# Mutating a minibinder against a Branchiostoma C-type lectin

Our target was the C-type lectin domain family 3 member A homolog from Branchiostoma, possibly just one domain of the full protein. Its site spanned helix, strand and loop, mixing hydrophobic surface with charged side chains.

Target sequence: MKLRETCYKIFYNMKTFYQAGAACRGSAQGGTLAMPRDSETNDFLRAKLNGVYRYFWFGLTYLHREGRSIWIDGTPLSPDKFNAYDLGKPDNQGDCVAYCTSTKIPMWGNGPCLWRAPYICQIIPGQG

Starting binder, 63 residues: PVDPEKLNDAQKLAYYTLKFVADMRKDPSATEQQKKDPYNFFEILAEGLSKEFTEYLKRELLN

The two are predicted to dock like this:
């Protein structure tokens, strides 16, 4: 599935956040966990999620000791930028972020990084 | 010693990932996969950082 110049793929083989990051890297040259940085991308991805699965890892972390969200490419998620955290999130339940499908419209929730879940990868074609 | 307050955000993510690896290596209940997977992820993060800094982190945190 493709939005603008970025291709996304959902993988349903359950992995920890760390395993998912490595799998995205190994699945395609330039592959990473998806980083939905705007509402258009977020809406595109969450519309594709199968509600049979409760959580889908994507490429955001929450350093709860710092109170900071950081994308896996190292860029900060600034407080004034788009996010789709559910009500009461992020909290101190874990440092890794997933789509949570417990509501009709999936929202972002943080949880333990060692949990196993489906995950979303992205690539930008032409990334060497 | 490493002071995480002096790190930029990309460096902080790598630091805390590797610190988690170090903690897992000390945990007698941790599986080999629980130790290996975060380390492999650290190596991915390290590709966007200087080799000097990432080798420094390894020396400081993984002794």
């Amino acid at each position: 599935m493709k939005l603008r110049e970025t291709c996304y793929k959902i993988f349903y083989n359950m992995k920890t956040f760390y395993q998912a990051g490595a799998a995205c890297r190994g699945s395609a040259q330039g592959g990473t966990l998806a980083m939905p940085r705007d509402s258009e991308t977020n809406d595109f991805l969450r519309a594709k999620l199968n509600g049979v699965y409760r959580y889908f890892w994507f490429g955001l972390t929450y350093l709860h000791r710092e109170g900071r969200s950081i994308w896996i490419d190292g860029t900060p998620l600034s407080p004034d930028k788009f996010n789709a955290y559910d009500l009461g999130k992020p909290d101190n339940q874990g440092d890794c972020v997933a789509y949570c499908t417990s509501t009709k419209i999936p929202m972002w929730g943080n949880g333990p990084c060692l949990w196993r879940a489906p995950y979303i990868c992205q690539i930008i074609p032409g990334q060497g | 010693p490493v002071d995480p307050e002096k790190l930029n955000d990309a460096q902080k993510l790598a630091y805390y990932t590797l610190k988690f690896v170090a903690d897992m290596r000390k945990d007698p209940s941790a599986t080999e996969q629980q130790k290996k997977d975060p380390y492999n992820f650290f190596e991915i993060l390290a590709e966007g950082l200087s080799k000097e800094f990432t080798e420094y982190l390894k020396r400081e945190l993984l002794n």

The binder's first helix lay mainly along target Leu63, Glu66, Arg68, Ile70 and Ile72. Its second helix met the target's helical stretch from Phe17 to Arg25. Every structure and outcome here was computed, and none was measured.

## F20Y + F41M

Our first mutant, F20Y + F41M, was predicted to bind worse than the baseline, at this point the starting design. Binder Phe20, in the first helix, had rested against target Tyr18 and Leu114, and Phe41, in the second, against Phe17, Tyr18 and Ile72. The mutant had no reliable placement. Trading a flat ring for flexible methionine may have loosened the packing, but either mutation could have been responsible.

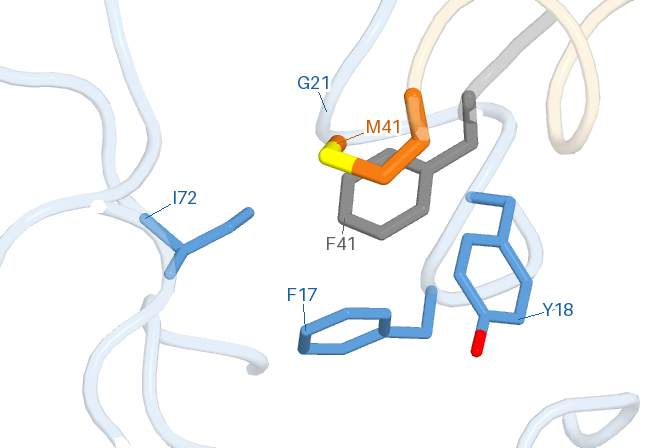
F41M, with the old side chain in gray, the new one in orange, and target Phe17, Tyr18, Gly21 and Ile72 in blue. Throughout, dashed lines are the polar contacts of just the one model drawn; the text counts only contacts that most of the models share.

## D9I

With D9I, the modelled interaction got weaker. Binder Asp9, in the first helix, had formed a salt bridge with target Arg68 while touching Ile70 and Pro76. With isoleucine, the binder's position became uncertain, perhaps because this branched hydrocarbon offered nothing to the polar groups nearby.

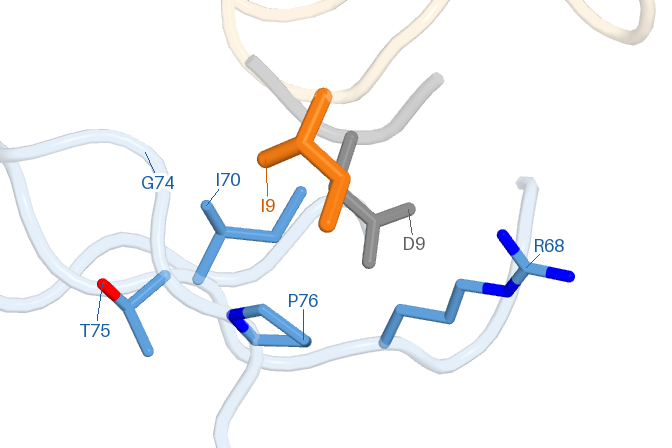
D9I beside target Arg68, Ile70 and Pro76.

## E47D

E47D scored about level with the baseline and was not kept. Binder Glu47, in the second helix, had made a salt bridge with target Arg25, whereas the shorter aspartate held no lasting contact. That bridge apparently contributed little.

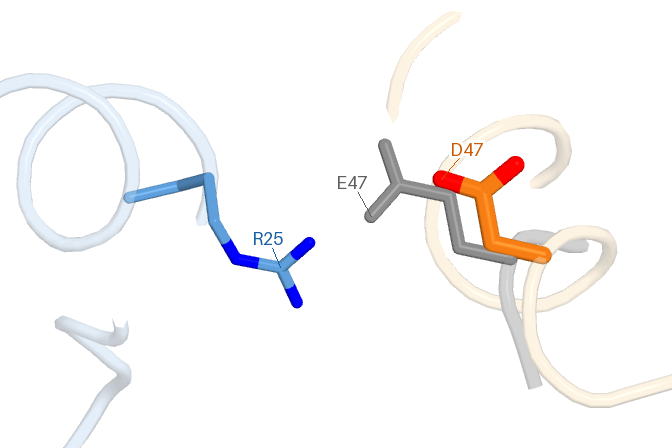
E47D and target Arg25.

## K12E + Q33N

K12E + Q33N was predicted to weaken binding. Binder Lys12, in the first helix, had paired with target Glu66 while lying close to the like-charged Arg68. Gln33, in the second helix, had only grazed target Gln19. No dependable arrangement emerged for the mutant. Reversing the charge may have turned attraction to Glu66 into repulsion, though Q33N could also have mattered.

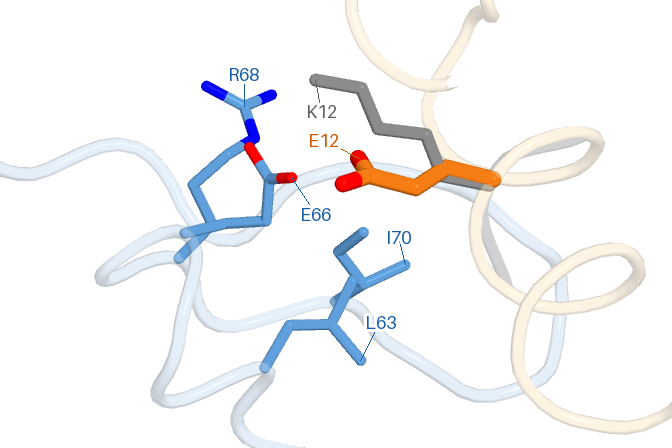
K12E laid onto the earlier design's pose, with target Leu63, Glu66, Arg68 and Ile70.

## D9N

D9N left predicted binding essentially unchanged, so the baseline stayed. The binder's new asparagine replaced the salt bridge to target Arg68 with a hydrogen bond and still touched Ile70 and Pro76. A neutral polar group seemed to serve as well as a charge.

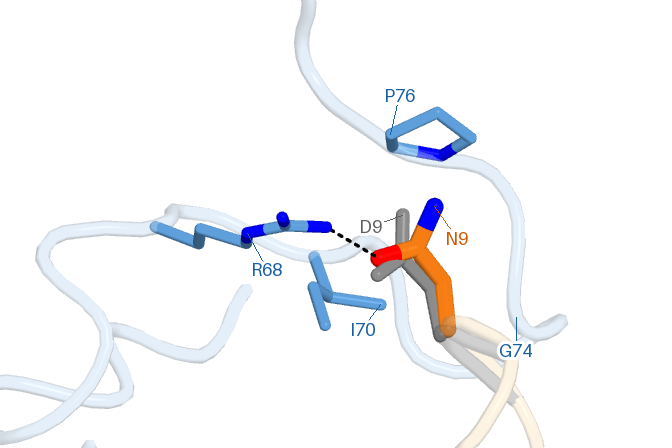
D9N among target Arg68, Ile70, Gly74 and Pro76.

## F20R

F20R scored below the baseline. It removed the binder ring that had lain against target Tyr18 and Leu114, and the complex could no longer be modelled with confidence. Arginine's broad guanidinium group may have fitted that surface poorly.

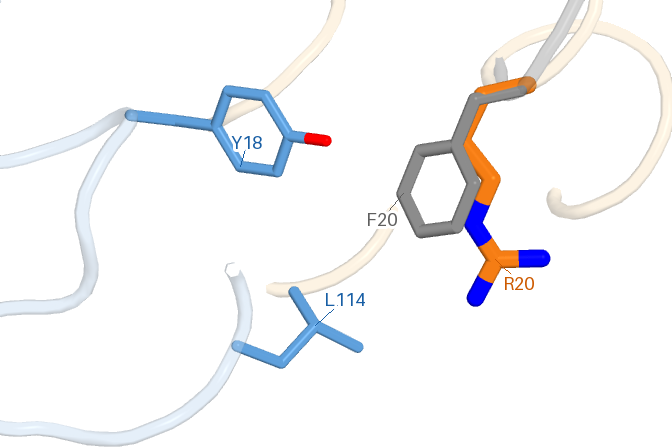
F20R superimposed on the earlier design's pose, near target Tyr18 and Leu114.

## P38F

The P38F mutant was predicted to bind worse. Binder Pro38, in the second helix, had sat against target Tyr18, and phenylalanine left the docking uncertain. Plausibly, its much larger ring lacked room beside the tyrosine.

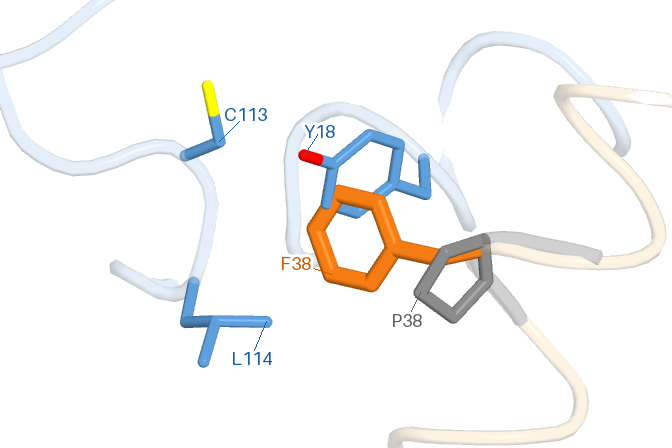
P38F laid onto the earlier design's pose, with target Tyr18, Cys113 and Leu114.

## Q33R

Q33R weakened the modelled interaction. Binder Gln33 had scarcely reached target Gln19, and the arginine mutant gave no trustworthy geometry to inspect. The contacts did not explain this loss.

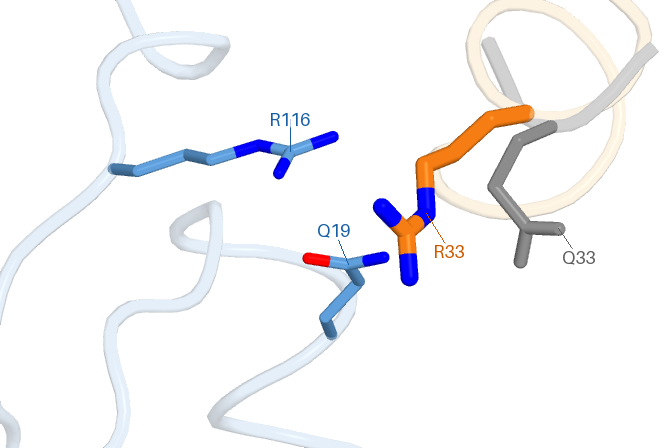
Q33R with target Gln19 and Arg116.

## F41Y

F41Y was predicted to weaken binding. Binder Phe41 had nestled among target Phe17, Tyr18 and Ile72, and adding just a hydroxyl left no convincing bound position. Burying a hydroxyl without a hydrogen-bond partner is costly, which may be why this hydrophobic patch favored phenylalanine.

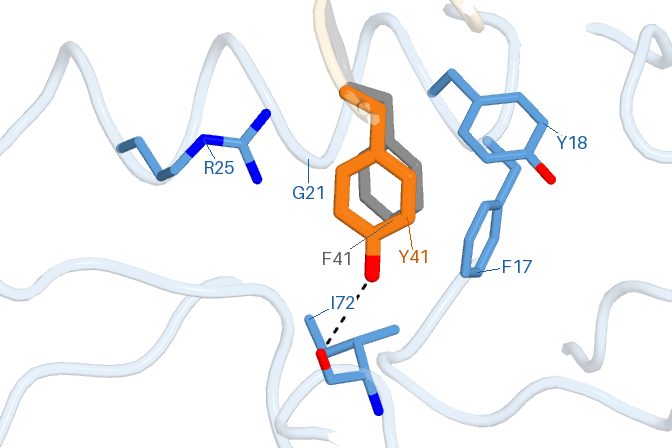
F41Y among target Phe17, Tyr18, Gly21, Arg25 and Ile72.

## A10S + D37F

Together, A10S + D37F scored below the baseline. Binder Ala10, in the first helix, had lain against target Gly74, while Asp37, in the second, had touched and hydrogen-bonded to target Gln19. The mutant's contacts were uncertain. A phenylalanine side chain cannot make that hydrogen bond, a possible cause, although the serine's effect could not be separated out.

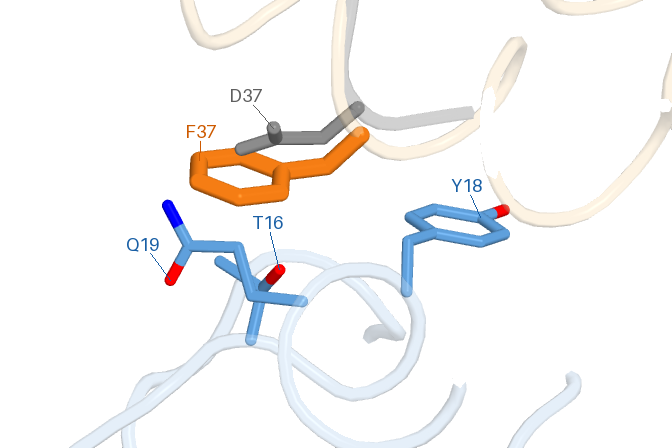
D37F overlaid on the earlier design's pose, with target Thr16, Tyr18 and Gln19.

## Y16L + L45M

The modelled interaction got weaker with Y16L + L45M. Binder Tyr16, in the first helix, had covered target Leu63 and Glu66 and hydrogen-bonded to the latter. Leu45, in the second helix, had merely brushed target Ile72. The mutant could not be placed reliably. Losing tyrosine's ring and hydroxyl seemed the likelier cause, but neither mutation was tried alone.

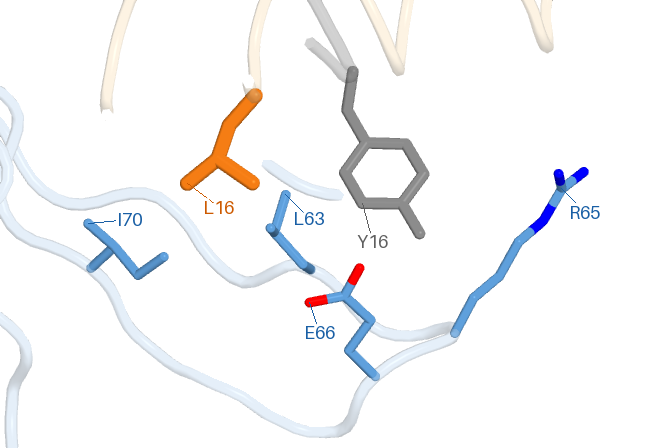
Y16L beside target Leu63, Arg65, Glu66 and Ile70.

## D9S + F20K

D9S + F20K was predicted to bind better and became the baseline. Binder Ser9 gave up the salt bridge to target Arg68 but stayed against Ile70 and Pro76. Binder Lys20 only skimmed target Tyr18, where phenylalanine had packed against both Tyr18 and Leu114.

Notice that contacts were lost, so they did not explain the gain, and neither mutation could take the credit alone. Still, this pairing showed that the model required neither an acid at position 9 nor a ring at position 20.

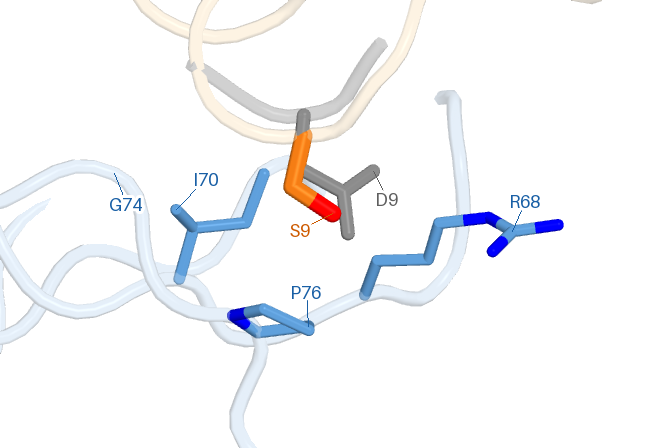
D9S with target Arg68, Ile70, Gly74 and Pro76.

## S9Y + I44Y

S9Y + I44Y scored about the same as the new baseline and was set aside. Binder Tyr9 added packing and a hydrogen bond with target Arg68, keeping Ile70 and Pro76. In the second helix, Ile44 had touched target Ala22 and Arg25, but Tyr44 retained only Arg25. Elsewhere, binder Leu13 lost target Ile72, and binder Glu47 lost its bridge to Arg25. The gains and losses may have cancelled.

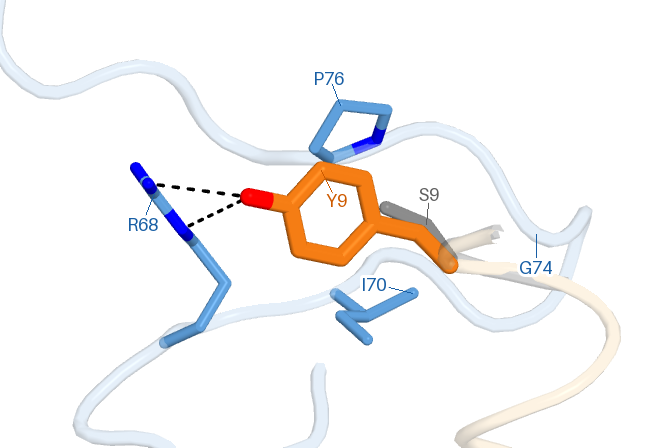
S9Y beside target Arg68, Ile70, Gly74 and Pro76.

## L13I

L13I was predicted to bind far worse. Binder Leu13, in the first helix, had packed against target Thr61 and Ile72, and its isomer yielded no credible docking. Isoleucine is similarly hydrophobic but branches nearer the backbone, so shape probably mattered here.

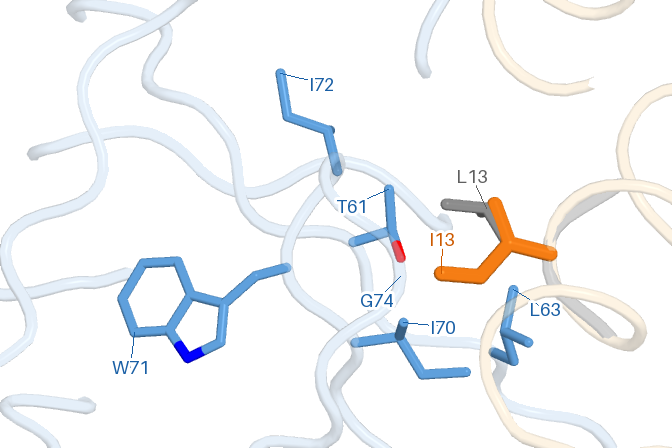
L13I laid onto the earlier design's pose, near target Thr61, Leu63, Ile70 and Ile72.

## Q34M

Q34M made little difference to predicted binding, and the baseline stood. Binder Gln34, in the second helix, had only just reached target Leu114, whereas methionine settled against it. The added hydrophobic contact was perhaps too peripheral to matter.

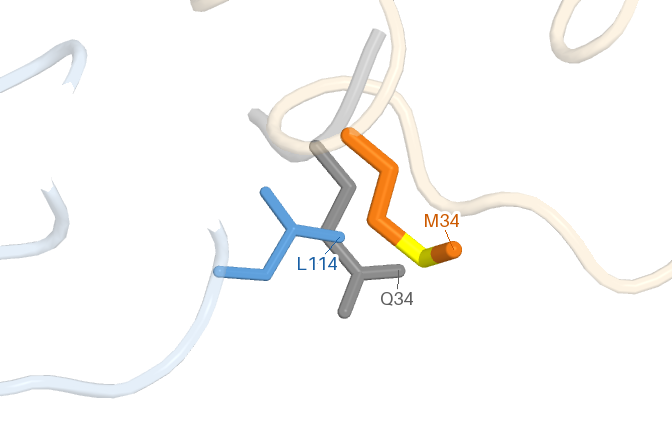
Q34M beside target Leu114.

## L13N

L13N scored far below the baseline. Without the binder leucine that had met target Thr61 and Ile72, the placement was doubtful. A polar amide presumably filled this largely hydrophobic spot poorly. Taken with L13I, this suggested that the position needed both leucine's nonpolar character and its shape.

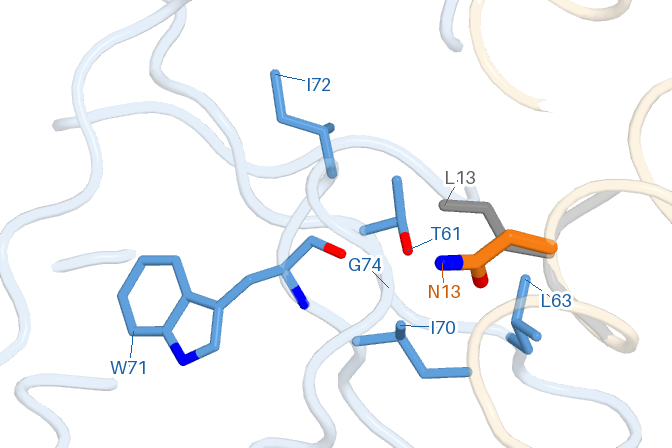
L13N superimposed on the earlier design's pose, near target Thr61, Leu63, Ile70 and Ile72.

## K12L

K12L was predicted to strengthen binding and was carried into the baseline. Binder Lys12 had touched target Glu66 and formed a salt bridge with it, but had also held a positive charge near target Arg68. Leucine gave up the bridge and lay against Leu63, Glu66, Arg68 and Ile70. Nearby, binder Ser9 gained a hydrogen bond to the backbone of target Gly74. Broader packing and relief from repulsion probably outweighed the lost charge pair.

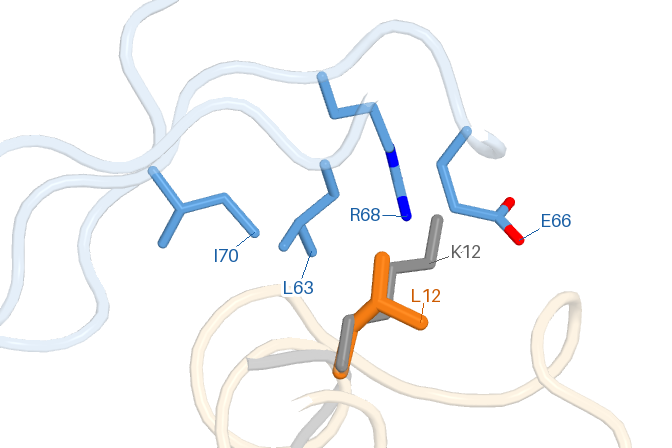
K12L among target Leu63, Glu66, Arg68 and Ile70.

## P38V

With P38V, the modelled interaction got much stronger, and the mutation was kept. Binder Val38 rested against target Tyr18, as proline had, and binder Lys20 now packed against that ring too. Valine is far smaller than the phenylalanine tried earlier and constrains the backbone less than proline, so it may have let both helices settle around the tyrosine. The modest change in contacts did not fully explain so large a gain.

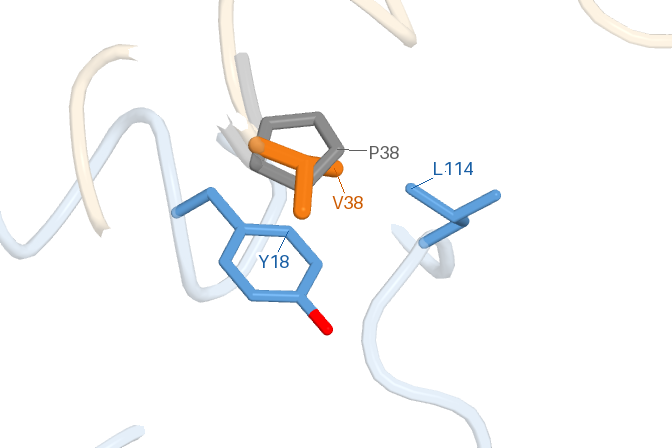
P38V with target Tyr18 and Leu114.

## D9S + K12L + F20K + P38V

Our best design carried D9S + K12L + F20K + P38V. It was predicted to bind far better than the starting binder, and its interface was modelled with confidence.

Final binder: PVDPEKLNSAQLLAYYTLKKVADMRKDPSATEQQKKDVYNFFEILAEGLSKEFTEYLKRELLN

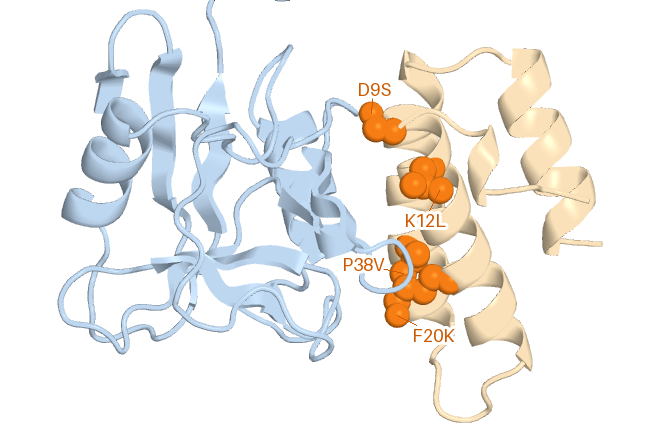
The whole final complex, with the target in pale blue, the binder in pale orange, and the side chains that differ from the start as orange spheres.

So what did this target want from a binder? Along the binder's first helix, the predictions favored leucines at positions 12 and 13, covering target Thr61, Leu63 and Ile70. Leu13 was especially sensitive, tolerating neither isoleucine nor asparagine. Position 9 accepted several side chains capable of hydrogen bonding, but not isoleucine. Binder Ala10 against target Gly74, and binder Tyr16 against target Leu63 and Glu66, seemed worth keeping, although each was changed only in a double mutant. Position 20 accepted lysine alongside Ser9, while arginine alone scored lower.

Along the second helix, the predictions favored compact valine at position 38, against target Tyr18, and phenylalanine at 41, among target Phe17, Tyr18, Gly21 and Ile72. Position 37 probably benefited from a hydrogen-bond partner for target Gln19, whereas the salt bridge from position 47 appeared dispensable. The changes to avoid on this helix, by the same predictions, were arginine at 33, a bulky ring at 38 and an added hydroxyl at 41.